Our target is a LuxR C-terminal-related transcriptional regulator from Bacillota: MHLTDSKEGDHLNDSKNFHQQSVLTKREREVFTILLQDKTTKEIAEELFISEKTVRNHISNVIQKLGVKGRAQAVIELVRMGELSL

Our starting template is an antibody Fv, numbered sequentially along each chain: VH: QVQLQQSGPRLVRPSQTLSLTCAISGDSVSNDDAHWSWIRQSPSRGLEWLGRTYYVSRWLDDYAVSVKSRITVNPDTSRNQFTLQLNSVTPEDTALYYCARRWDGITRPVYGFDYWGQGTLVTVSS VL: QSALTQPASVSGSPGQSITISCTGTSSDIRLITYFSWYQQHPDKAPKVLLYEVNERASGVSSRFSGSKSGNTASLTISGLQAEDQADYHCSSYYPGVGIVFGGGTKLTVL

Structure prediction before any mutation:
Amino acid sequence: MHLTDSKEGDHLNDSKNFHQQSVLTKREREVFTILLQDKTTKEIAEELFISEKTVRNHISNVIQKLGVKGRAQAVIELVRMGELSL
Amino acid sequence: QVQLQQSGPRLVRPSQTLSLTCAISGDSVSNDDAHWSWIRQSPSRGLEWLGRTYYVSRWLDDYAVSVKSRITVNPDTSRNQFTLQLNSVTPEDTALYYCARRWDGITRPVYGFDYWGQGTLVTVSS
Amino acid sequence: QSALTQPASVSGSPGQSITISCTGTSSDIRLITYFSWYQQHPDKAPKVLLYEVNERASGVSSRFSGSKSGNTASLTISGLQAEDQADYHCSSYYPGVGIVFGGGTKLTVL
């Protein structure tokens, strides 16, 4: 059995585990949240106190996890999934 | 396992330059998943981050605003170490100085200072 | 004055739970995205306990847990033990300033 319940709220009555299996790590969520603010990789790195290489690695991991072509498509998919909001 | 071993003088006169060295074993100063920092601790200010150096295709550094005009953190790849130089010291620079590694990699994410040197108490006094 | 405020001291008895707070004093609370916690025994370097608010560093007991509400982070130690007597420091990152530490909290186990 593969219990991959996301955040869409079709989970029921038991709200305590609502976000336990997000596709995004905490850092990945932060990176993409800042990307929505039209920030450059350098600006994201400065805001999070990590290297630009590490920002790019987070973005690349999310792109790979979602199976999309690039960061723009990743943002669209994450919004559609309810992982990001405008 | 990573170990950070500090060395340097314990007494520095006002207006001189404070210089400390941090030797690294179990990791490389040029590891592009690691950032190398100096942090000091005093009773009046507690722990205070001073700056970092790190390597990602070239050497980069960042310094705390409070010391930016006086500080340099230098890597030495041949000796696998990094140094602190703090110019024009005053008695306010008296503190216990630590070097520390901050992990930047995504594969084993401890995004904090996971290894620390033993500390060097530096007194700035006439 | 530190941009992160901690109580100077807290105390508890063995087996109790205690909580140490760490409050940011910034007009830009949204820039304080993560809190980390360090334990420091006398004459020793700090040791990381928690990062990213509530993630435990390797080898850290599940008795240590963290949370955040607004600009206040909390470290909770359950099942208090004598070995927990130490100083505890919170830390966060302020863009444009750098890494900032709280003033520290001395925990006494009675």
């Amino acid at each position: 059995m593969h219990l991959t319940d996301s955040k869409e709220g079709d989970h029921l009555n038991d709200s305590k585990n609502f976000h336990q299996q997000s596709v995004l790590t905490k850092r990945e969520r932060e990176v993409f949240t800042i990307l929505l603010q039209d920030k450059t990789t350098k600006e994201i790195a400065e805001e999070l106190f990590i290297s630009e290489k590490t920002v790019r690695n987070h973005i690349s991991n999310v792109i790979q996890k979602l199976g999309v072509k690039g960061r723009a498509q990743a943002v669209i998919e994450l919004v559609r999934m309810g992982e990001l909001s405008l | 396992q990573v170990q950070l071993q500090q060395s340097g003088p314990r007494l520095v006169r006002p207006s001189q330059t404070l210089s400390l060295t941090c030797a690294i074993s179990g990791d490389s100063v040029s590891n592009d998943d690691a950032h190398w920092s100096w942090i000091r601790q005093s009773p009046s200010r507690g722990l205070e981050w001073l700056g970092r150096t790190y390597y990602v295709s070239r050497w980069l550094d960042d310094y705390a605003v409070s010391v930016k005009s006086r500080i340099t953190v230098n890597p030495d790849t041949s000796r696998n170490q990094f140094t602190l130089q703090l110019n024009s010291v005053t008695p306010e620079d008296t503190a216990l100085y630590y070097c520390a590694r901050r992990w930047d990699g995504i594969t084993r994410p401890v995004y904090g200072f996971d290894y620390w040197g033993q500390g060097t108490l530096v007194t700035v006094s006439s | 004055q530190s941009a992160l405020t901690q109580p100077a001291s807290v105390s508890g008895s063995p087996g109790q739970s205690i909580t140490i707070s760490c409050t940011g004093t910034s007009s830009d609370i949204r820039l304080i995205t993560y809190f980390s916690w360090y334990q420091q025994h006398p004459d020793k370097a700090p040791k990381v306990l928690l990062y990213e608010v509530n993630e435990r560093a390797s080898g850290v007991s599940s008795r240590f847990s963290g949370s955040k509400s607004g600009n206040t982070a909390s470290l909770t130690i359950s099942g208090l033990q004598a070995e927990d007597q130490a100083d505890y420091h919170c830390s966060s990152y302020y863009p444009g300033v750098g890494i900032v530490f709280g003033g520290g909290t001395k925990l006494t186990v009675l």

Every structure and binding effect you will meet here is predicted by computer, and none is measured at the bench.

The first mutant carries heavy Ile106→Val and light Ile99→Ala, and it ranks worse. In the template, heavy Ile106 rests against target Asn57 and His58, and light Ile99 against target Phe49. Shorter side chains probably fill those spaces less well, although the mutant has no reliable pose to confirm it.

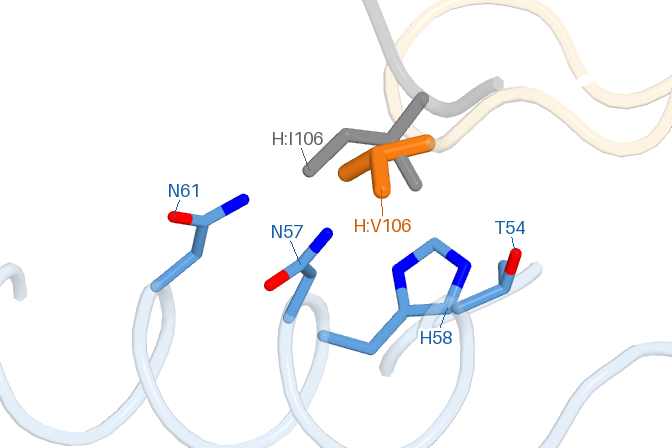
Heavy Ile106→Val, with the old side chain in gray, the new in orange, and target Thr54, Asn57, His58 and Asn61 in blue. Only one of the repeated predictions is pictured each time, with dashes for its possible hydrogen bonds; some don't hold up in repeat predictions, and the text doesn't count them.

With heavy Arg52→Leu and light Tyr34→Leu, computed binding goes down. The arginine lies against target Phe49, while the tyrosine touches target Lys26, Arg27 and Glu30 and hydrogen-bonds to that glutamate. Leucine may lack the reach for either job, but its placement is uncertain.

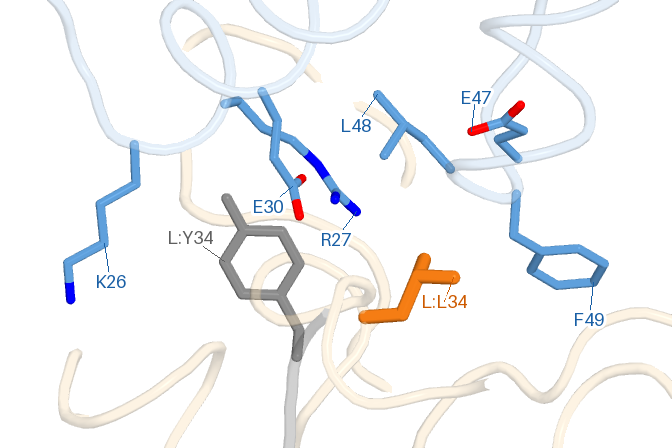
Light Tyr34→Leu, overlaid on the template's pose, with target Lys26, Arg27, Glu30, Glu47, Leu48 and Phe49.

Pairing heavy Arg52→His with light Asn54→Ser is predicted to diminish binding. This puts at risk both the arginine's contact with target Phe49 and the asparagine's hydrogen bond to target Lys26. We get no dependable structure, and cannot say which matters more.

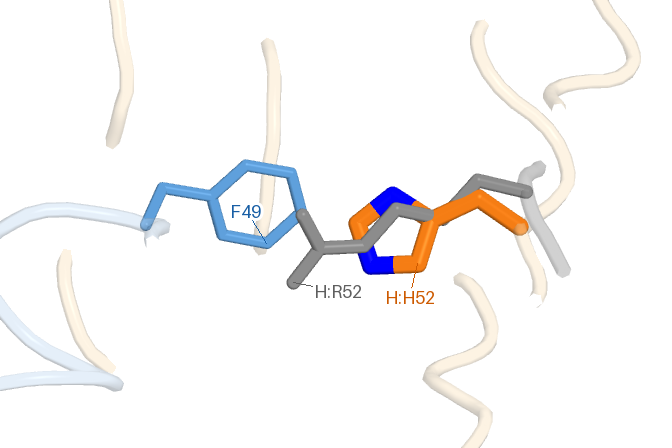
Heavy Arg52→His beside target Phe49.

Now take heavy Arg52→Leu with light Ile99→Ala: the mutant ranks worse. Its contacts are unresolved, but notice that both original residues touch target Phe49. The two chains share the work of enclosing that ring, and trimming both plausibly leaves it exposed.

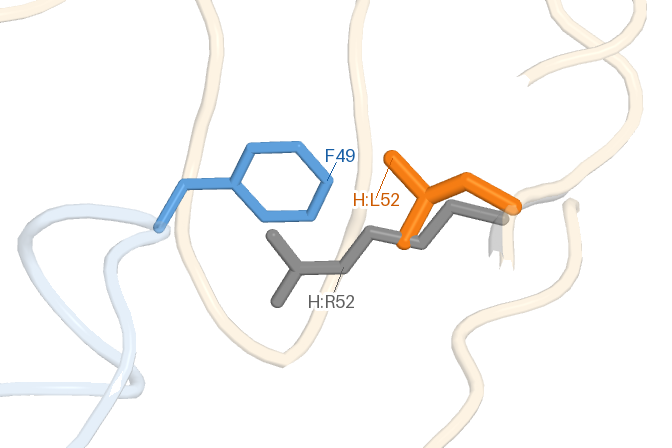
Heavy Arg52→Leu, overlaid on the template's pose, with target Phe49.

Heavy Arg52→His plus heavy Tyr54→Phe is less likely to bind, by the model, and gives no clear pose. The tyrosine only grazes target Ser51. Suspicion falls on losing the arginine, a recurring feature of these setbacks, although we have not seen it replaced alone.

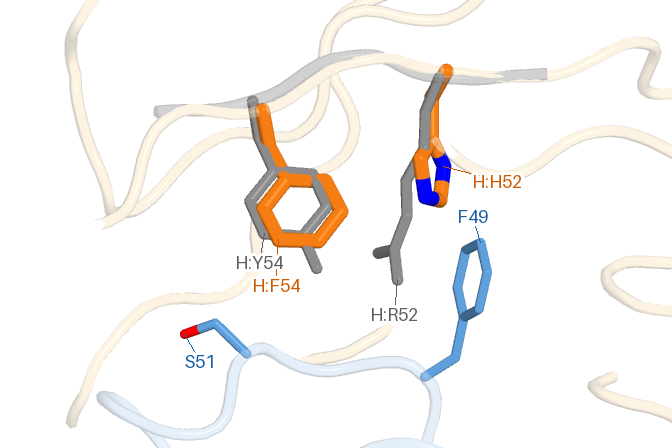
Heavy Tyr54→Phe and Arg52→His, overlaid on the template's pose, with target Phe49 and Ser51.

With light Thr33→Ala and light Tyr93→Pro, computed binding holds about level, and we keep the template. Alanine gives up the threonine's hydrogen bond to target Glu30. Proline loses the tyrosine's hydrogen bond to the backbone of target Glu46, and merely brushes Glu47, Leu48 and Phe49, where the tyrosine sits snugly. Those contacts may be worth less than they look, since polar groups must shed water to make a hydrogen bond.

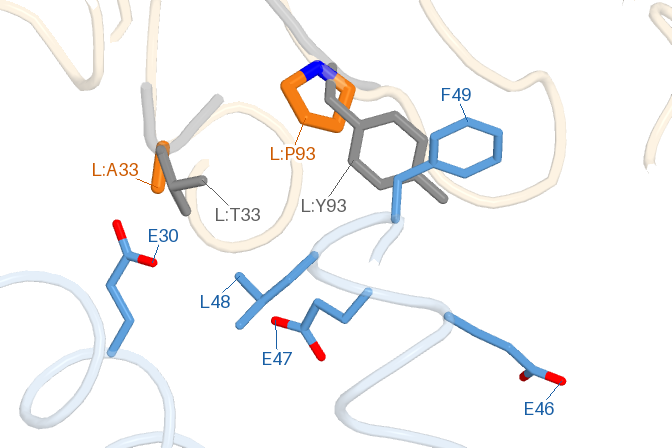
Light Tyr93→Pro and Thr33→Ala with target Glu30, Glu46, Glu47, Leu48 and Phe49.

With light Tyr34→Phe and light Tyr93→Val, computed binding goes up sharply, and this mutant becomes the template. Phenylalanine loses the hydrogen bond to target Glu30 and settles against Arg27 and Leu48. Valine keeps only target Phe49 from its predecessor's broad footprint. The pose shifts, and heavy Asp62, in the framework, now meets Phe49 too. Smaller, nonpolar side chains may let the antibody seat better on this hydrophobic patch, but the credit belongs to the pair.

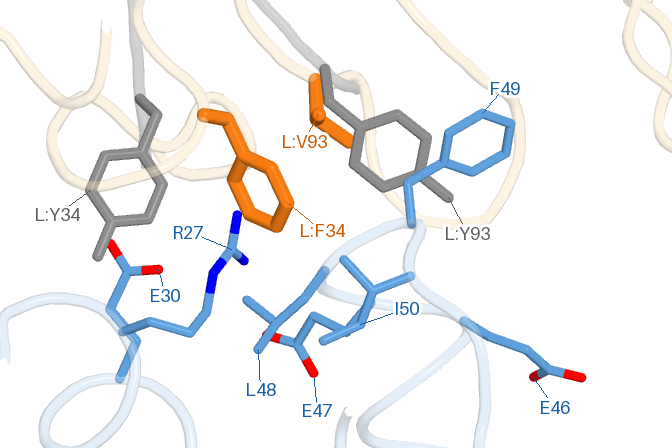
Light Tyr34→Phe and Tyr93→Val with target Arg27, Glu30, Glu46, Glu47, Leu48, Phe49 and Ile50.

Heavy Asp104→Leu with light Val97→Phe ranks far worse than this new template. The aspartate, in CDR-H3, touches target Ile50 and hydrogen-bonds to Ser51 and Thr54, whereas the valine has no lasting target contact. No trustworthy pose emerges, but leucine's side chain cannot accept hydrogen bonds, which is a likely cost.

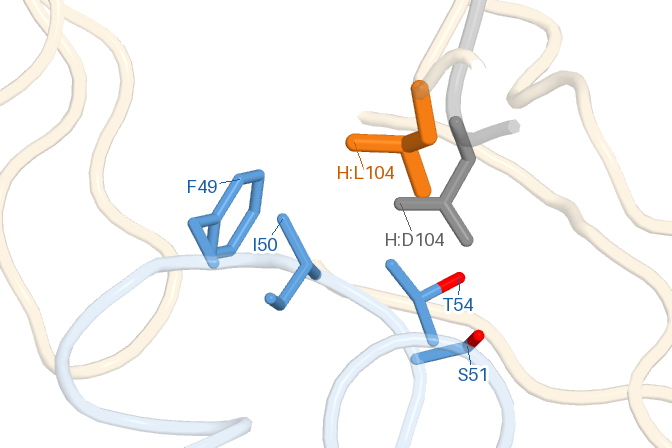
Heavy Asp104→Leu, overlaid on the template's pose, with target Phe49, Ile50, Ser51 and Thr54.

Combining heavy Asp104→Thr and heavy Ile106→Tyr is predicted to diminish binding greatly. With the new contacts unknown, we reason from chemistry. Threonine is polar but lacks aspartate's charge and shape for engaging target Ser51 and Thr54, and tyrosine may crowd the target helix at Asn57 and His58.

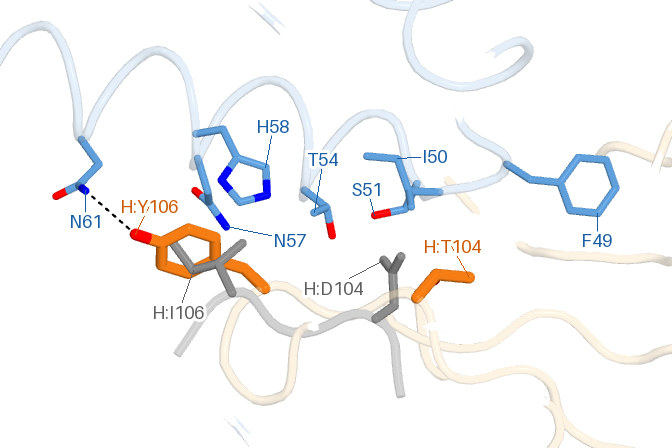
Heavy Ile106→Tyr and Asp104→Thr with target Phe49, Ile50, Ser51, Thr54, Asn57, His58 and Asn61.

Heavy His35→Phe together with light Asn54→Asp is predicted to boost binding, so both enter the template. Phenylalanine keeps the histidine's contact with target Ile50 and adds Ser51. Aspartate turns a hydrogen bond to target Lys26 into a salt bridge. Elsewhere, light Glu52 gains a salt bridge to target Arg27, while heavy Asp104 loses touch with Ile50. Matching a positive patch with negative charge is an appealing explanation, though the ring may contribute.

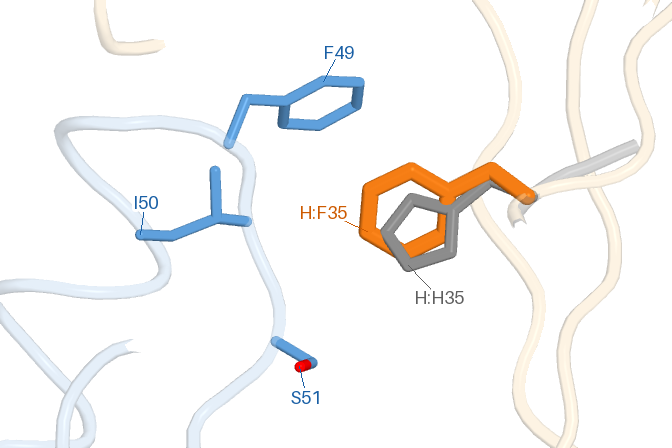
Heavy His35→Phe with target Phe49, Ile50 and Ser51.

Next come heavy Arg52→Trp and light Ile32→Ala, and computed binding goes down steeply. By now the arginine both leans on target Phe49 and hydrogen-bonds to its backbone, while the isoleucine just skims target Glu30. The mutant cannot be placed reliably, but a rigid indole seems a poor stand-in for a flexible donor.

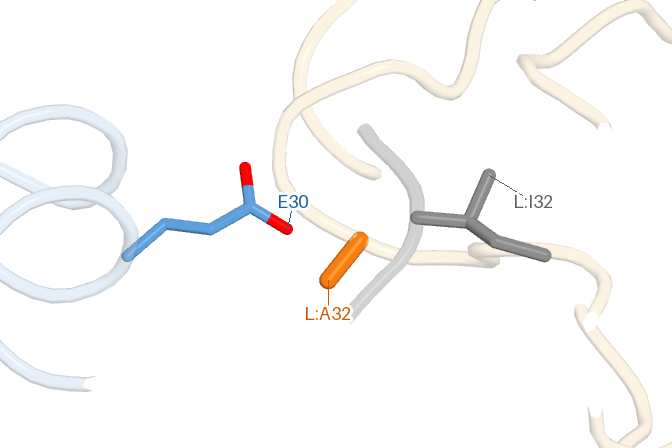
Light Ile32→Ala, overlaid on the template's pose, with target Glu30.

The mutant with light Thr33→Gln and light Ile99→Gly is far less likely to bind, by the model, and its pose is unsettled. In the template, the threonine sits against target Arg27 and the isoleucine against Phe49. Glycine probably leaves a gap and loosens CDR-L3, and the longer glutamine may fit awkwardly.

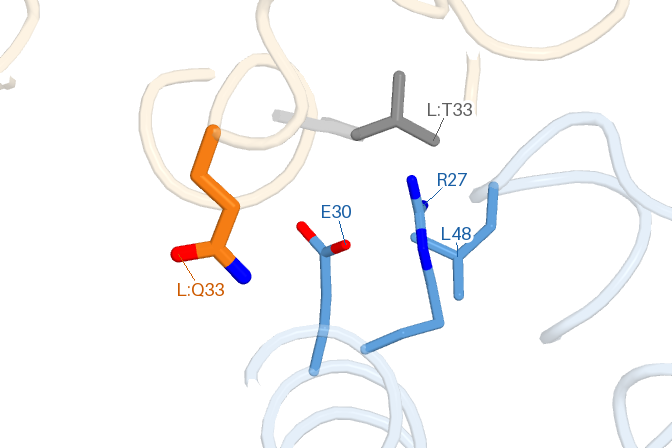
Light Thr33→Gln, overlaid on the template's pose, with target Arg27, Glu30 and Leu48.

Heavy Arg52→Met with light Ile32→Gln ranks far worse. Methionine is long and flexible, yet cannot donate arginine's hydrogen bond to the backbone of target Phe49. That looks more serious than disturbing the isoleucine's faint contact with target Glu30, though we have no firm structure to check.

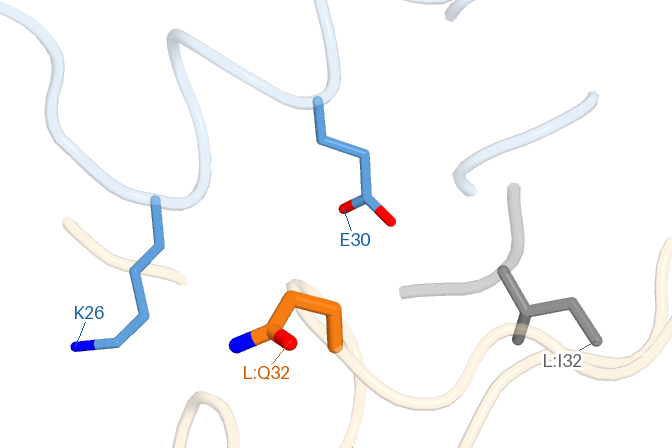
Light Ile32→Gln, overlaid on the template's pose, with target Lys26 and Glu30.

For heavy Asp33→Glu and light Gly98→Val, computed binding goes down a long way, leaving no convincing pose. The aspartate forms a salt bridge with target Lys53, and the glycine lies at the edge of Phe49. Charge is preserved, so geometry is the likelier problem: glutamate may overreach, or valine may strain or crowd its loop.

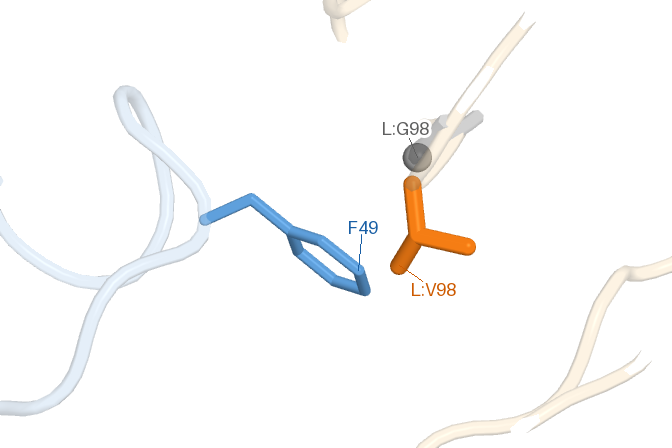
Light Gly98→Val, overlaid on the template's pose, with target Phe49.

Heavy Val56→Thr with light Pro95→Gly ranks about the same, and the template stays. Threonine trades valine's close contact with target Lys53 for glancing ones with Ser51 and Lys53. Glycine, like the proline, hardly reaches target Glu47. Little seems to be gained or lost.

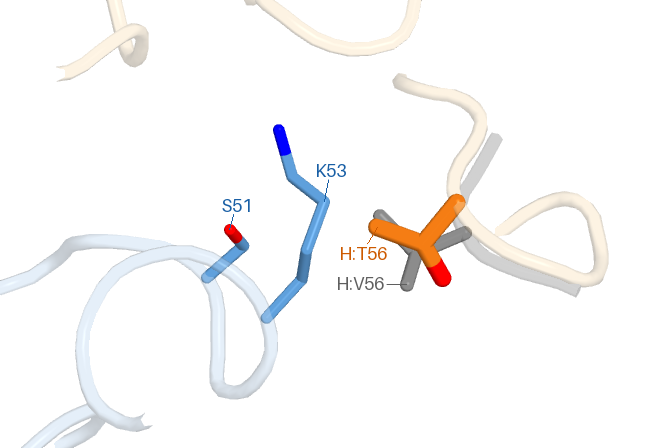
Heavy Val56→Thr with target Ser51 and Lys53.

With heavy Phe35→His and heavy Val56→Asp, computed binding goes up, and we keep both replacements. The restored histidine touches target Ile50 and hydrogen-bonds to Ser51. Aspartate nestles against target Ser51 and Lys53 and hydrogen-bonds to the backbone of Glu52 and Lys53, which neither valine nor threonine does. Heavy Tyr54 closes in on target Ser51 and heavy Asp104 regains Ile50, while heavy Arg102 loses its hydrogen bond to the Phe49 backbone. The new polar contacts plausibly outweigh that loss, though we cannot separate the two replacements.

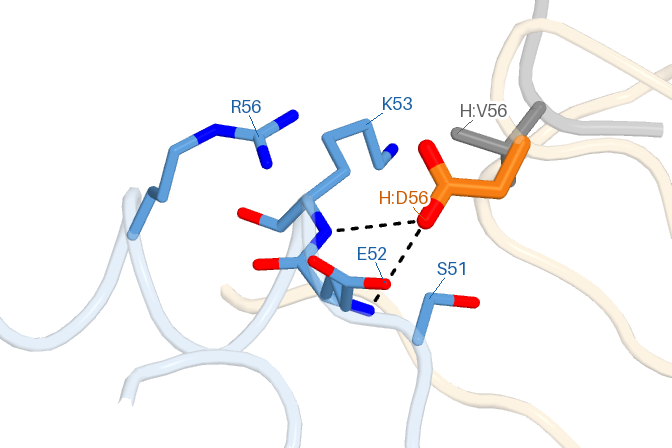
Heavy Val56→Asp with target Ser51, Glu52, Lys53 and Arg56.

That mutant is our best overall and ranks far better than the start. It carries heavy Val56→Asp and light Tyr34→Phe, Asn54→Asp and Tyr93→Val, and its interface is predicted with confidence: VH: QVQLQQSGPRLVRPSQTLSLTCAISGDSVSNDDAHWSWIRQSPSRGLEWLGRTYYDSRWLDDYAVSVKSRITVNPDTSRNQFTLQLNSVTPEDTALYYCARRWDGITRPVYGFDYWGQGTLVTVSS VL: QSALTQPASVSGSPGQSITISCTGTSSDIRLITFFSWYQQHPDKAPKVLLYEVDERASGVSSRFSGSKSGNTASLTISGLQAEDQADYHCSSVYPGVGIVFGGGTKLTVL

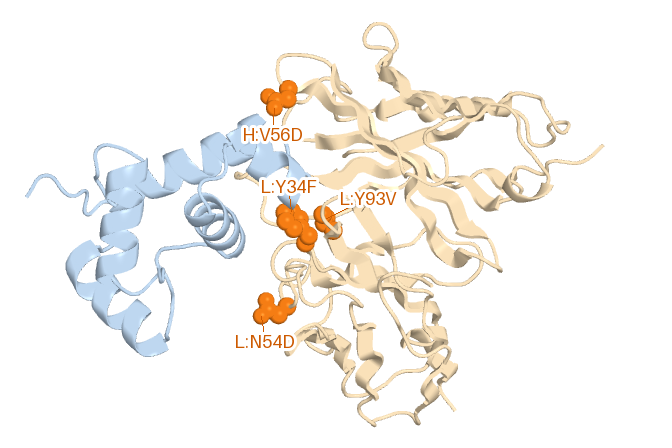
The final complex, with the target in pale blue, the antibody in pale orange, and side chains that differ from the start as orange spheres.

So what does this target want? The predictions favor a close enclosure for its Phe49, built from compact, nonpolar light Val93 and Ile99 along with heavy Trp49, Asp62 and Arg52, whose reach also allows a hydrogen bond to the backbone. For target Lys26 and Arg27, they favor acidic partners at light 52, 54 and 55, with light Phe34 against the arginine. From target Ser51 to Thr54, they favor hydrogen bonds and negative charge, supplied by heavy His35 and aspartates at heavy 32, 33, 56 and 104, while heavy Ile106 covers the helix just beyond.

Because the replacements come in pairs, the cautions are inferences. The predictions lean against replacing heavy Arg52 or Asp104, shrinking light Ile99, resizing heavy Ile106, or enlarging heavy Asp33 and light Gly98 together. They also caution against keeping bulky residues just for their contacts: at light 34 and 93, phenylalanine and valine together rank far better than the tyrosines.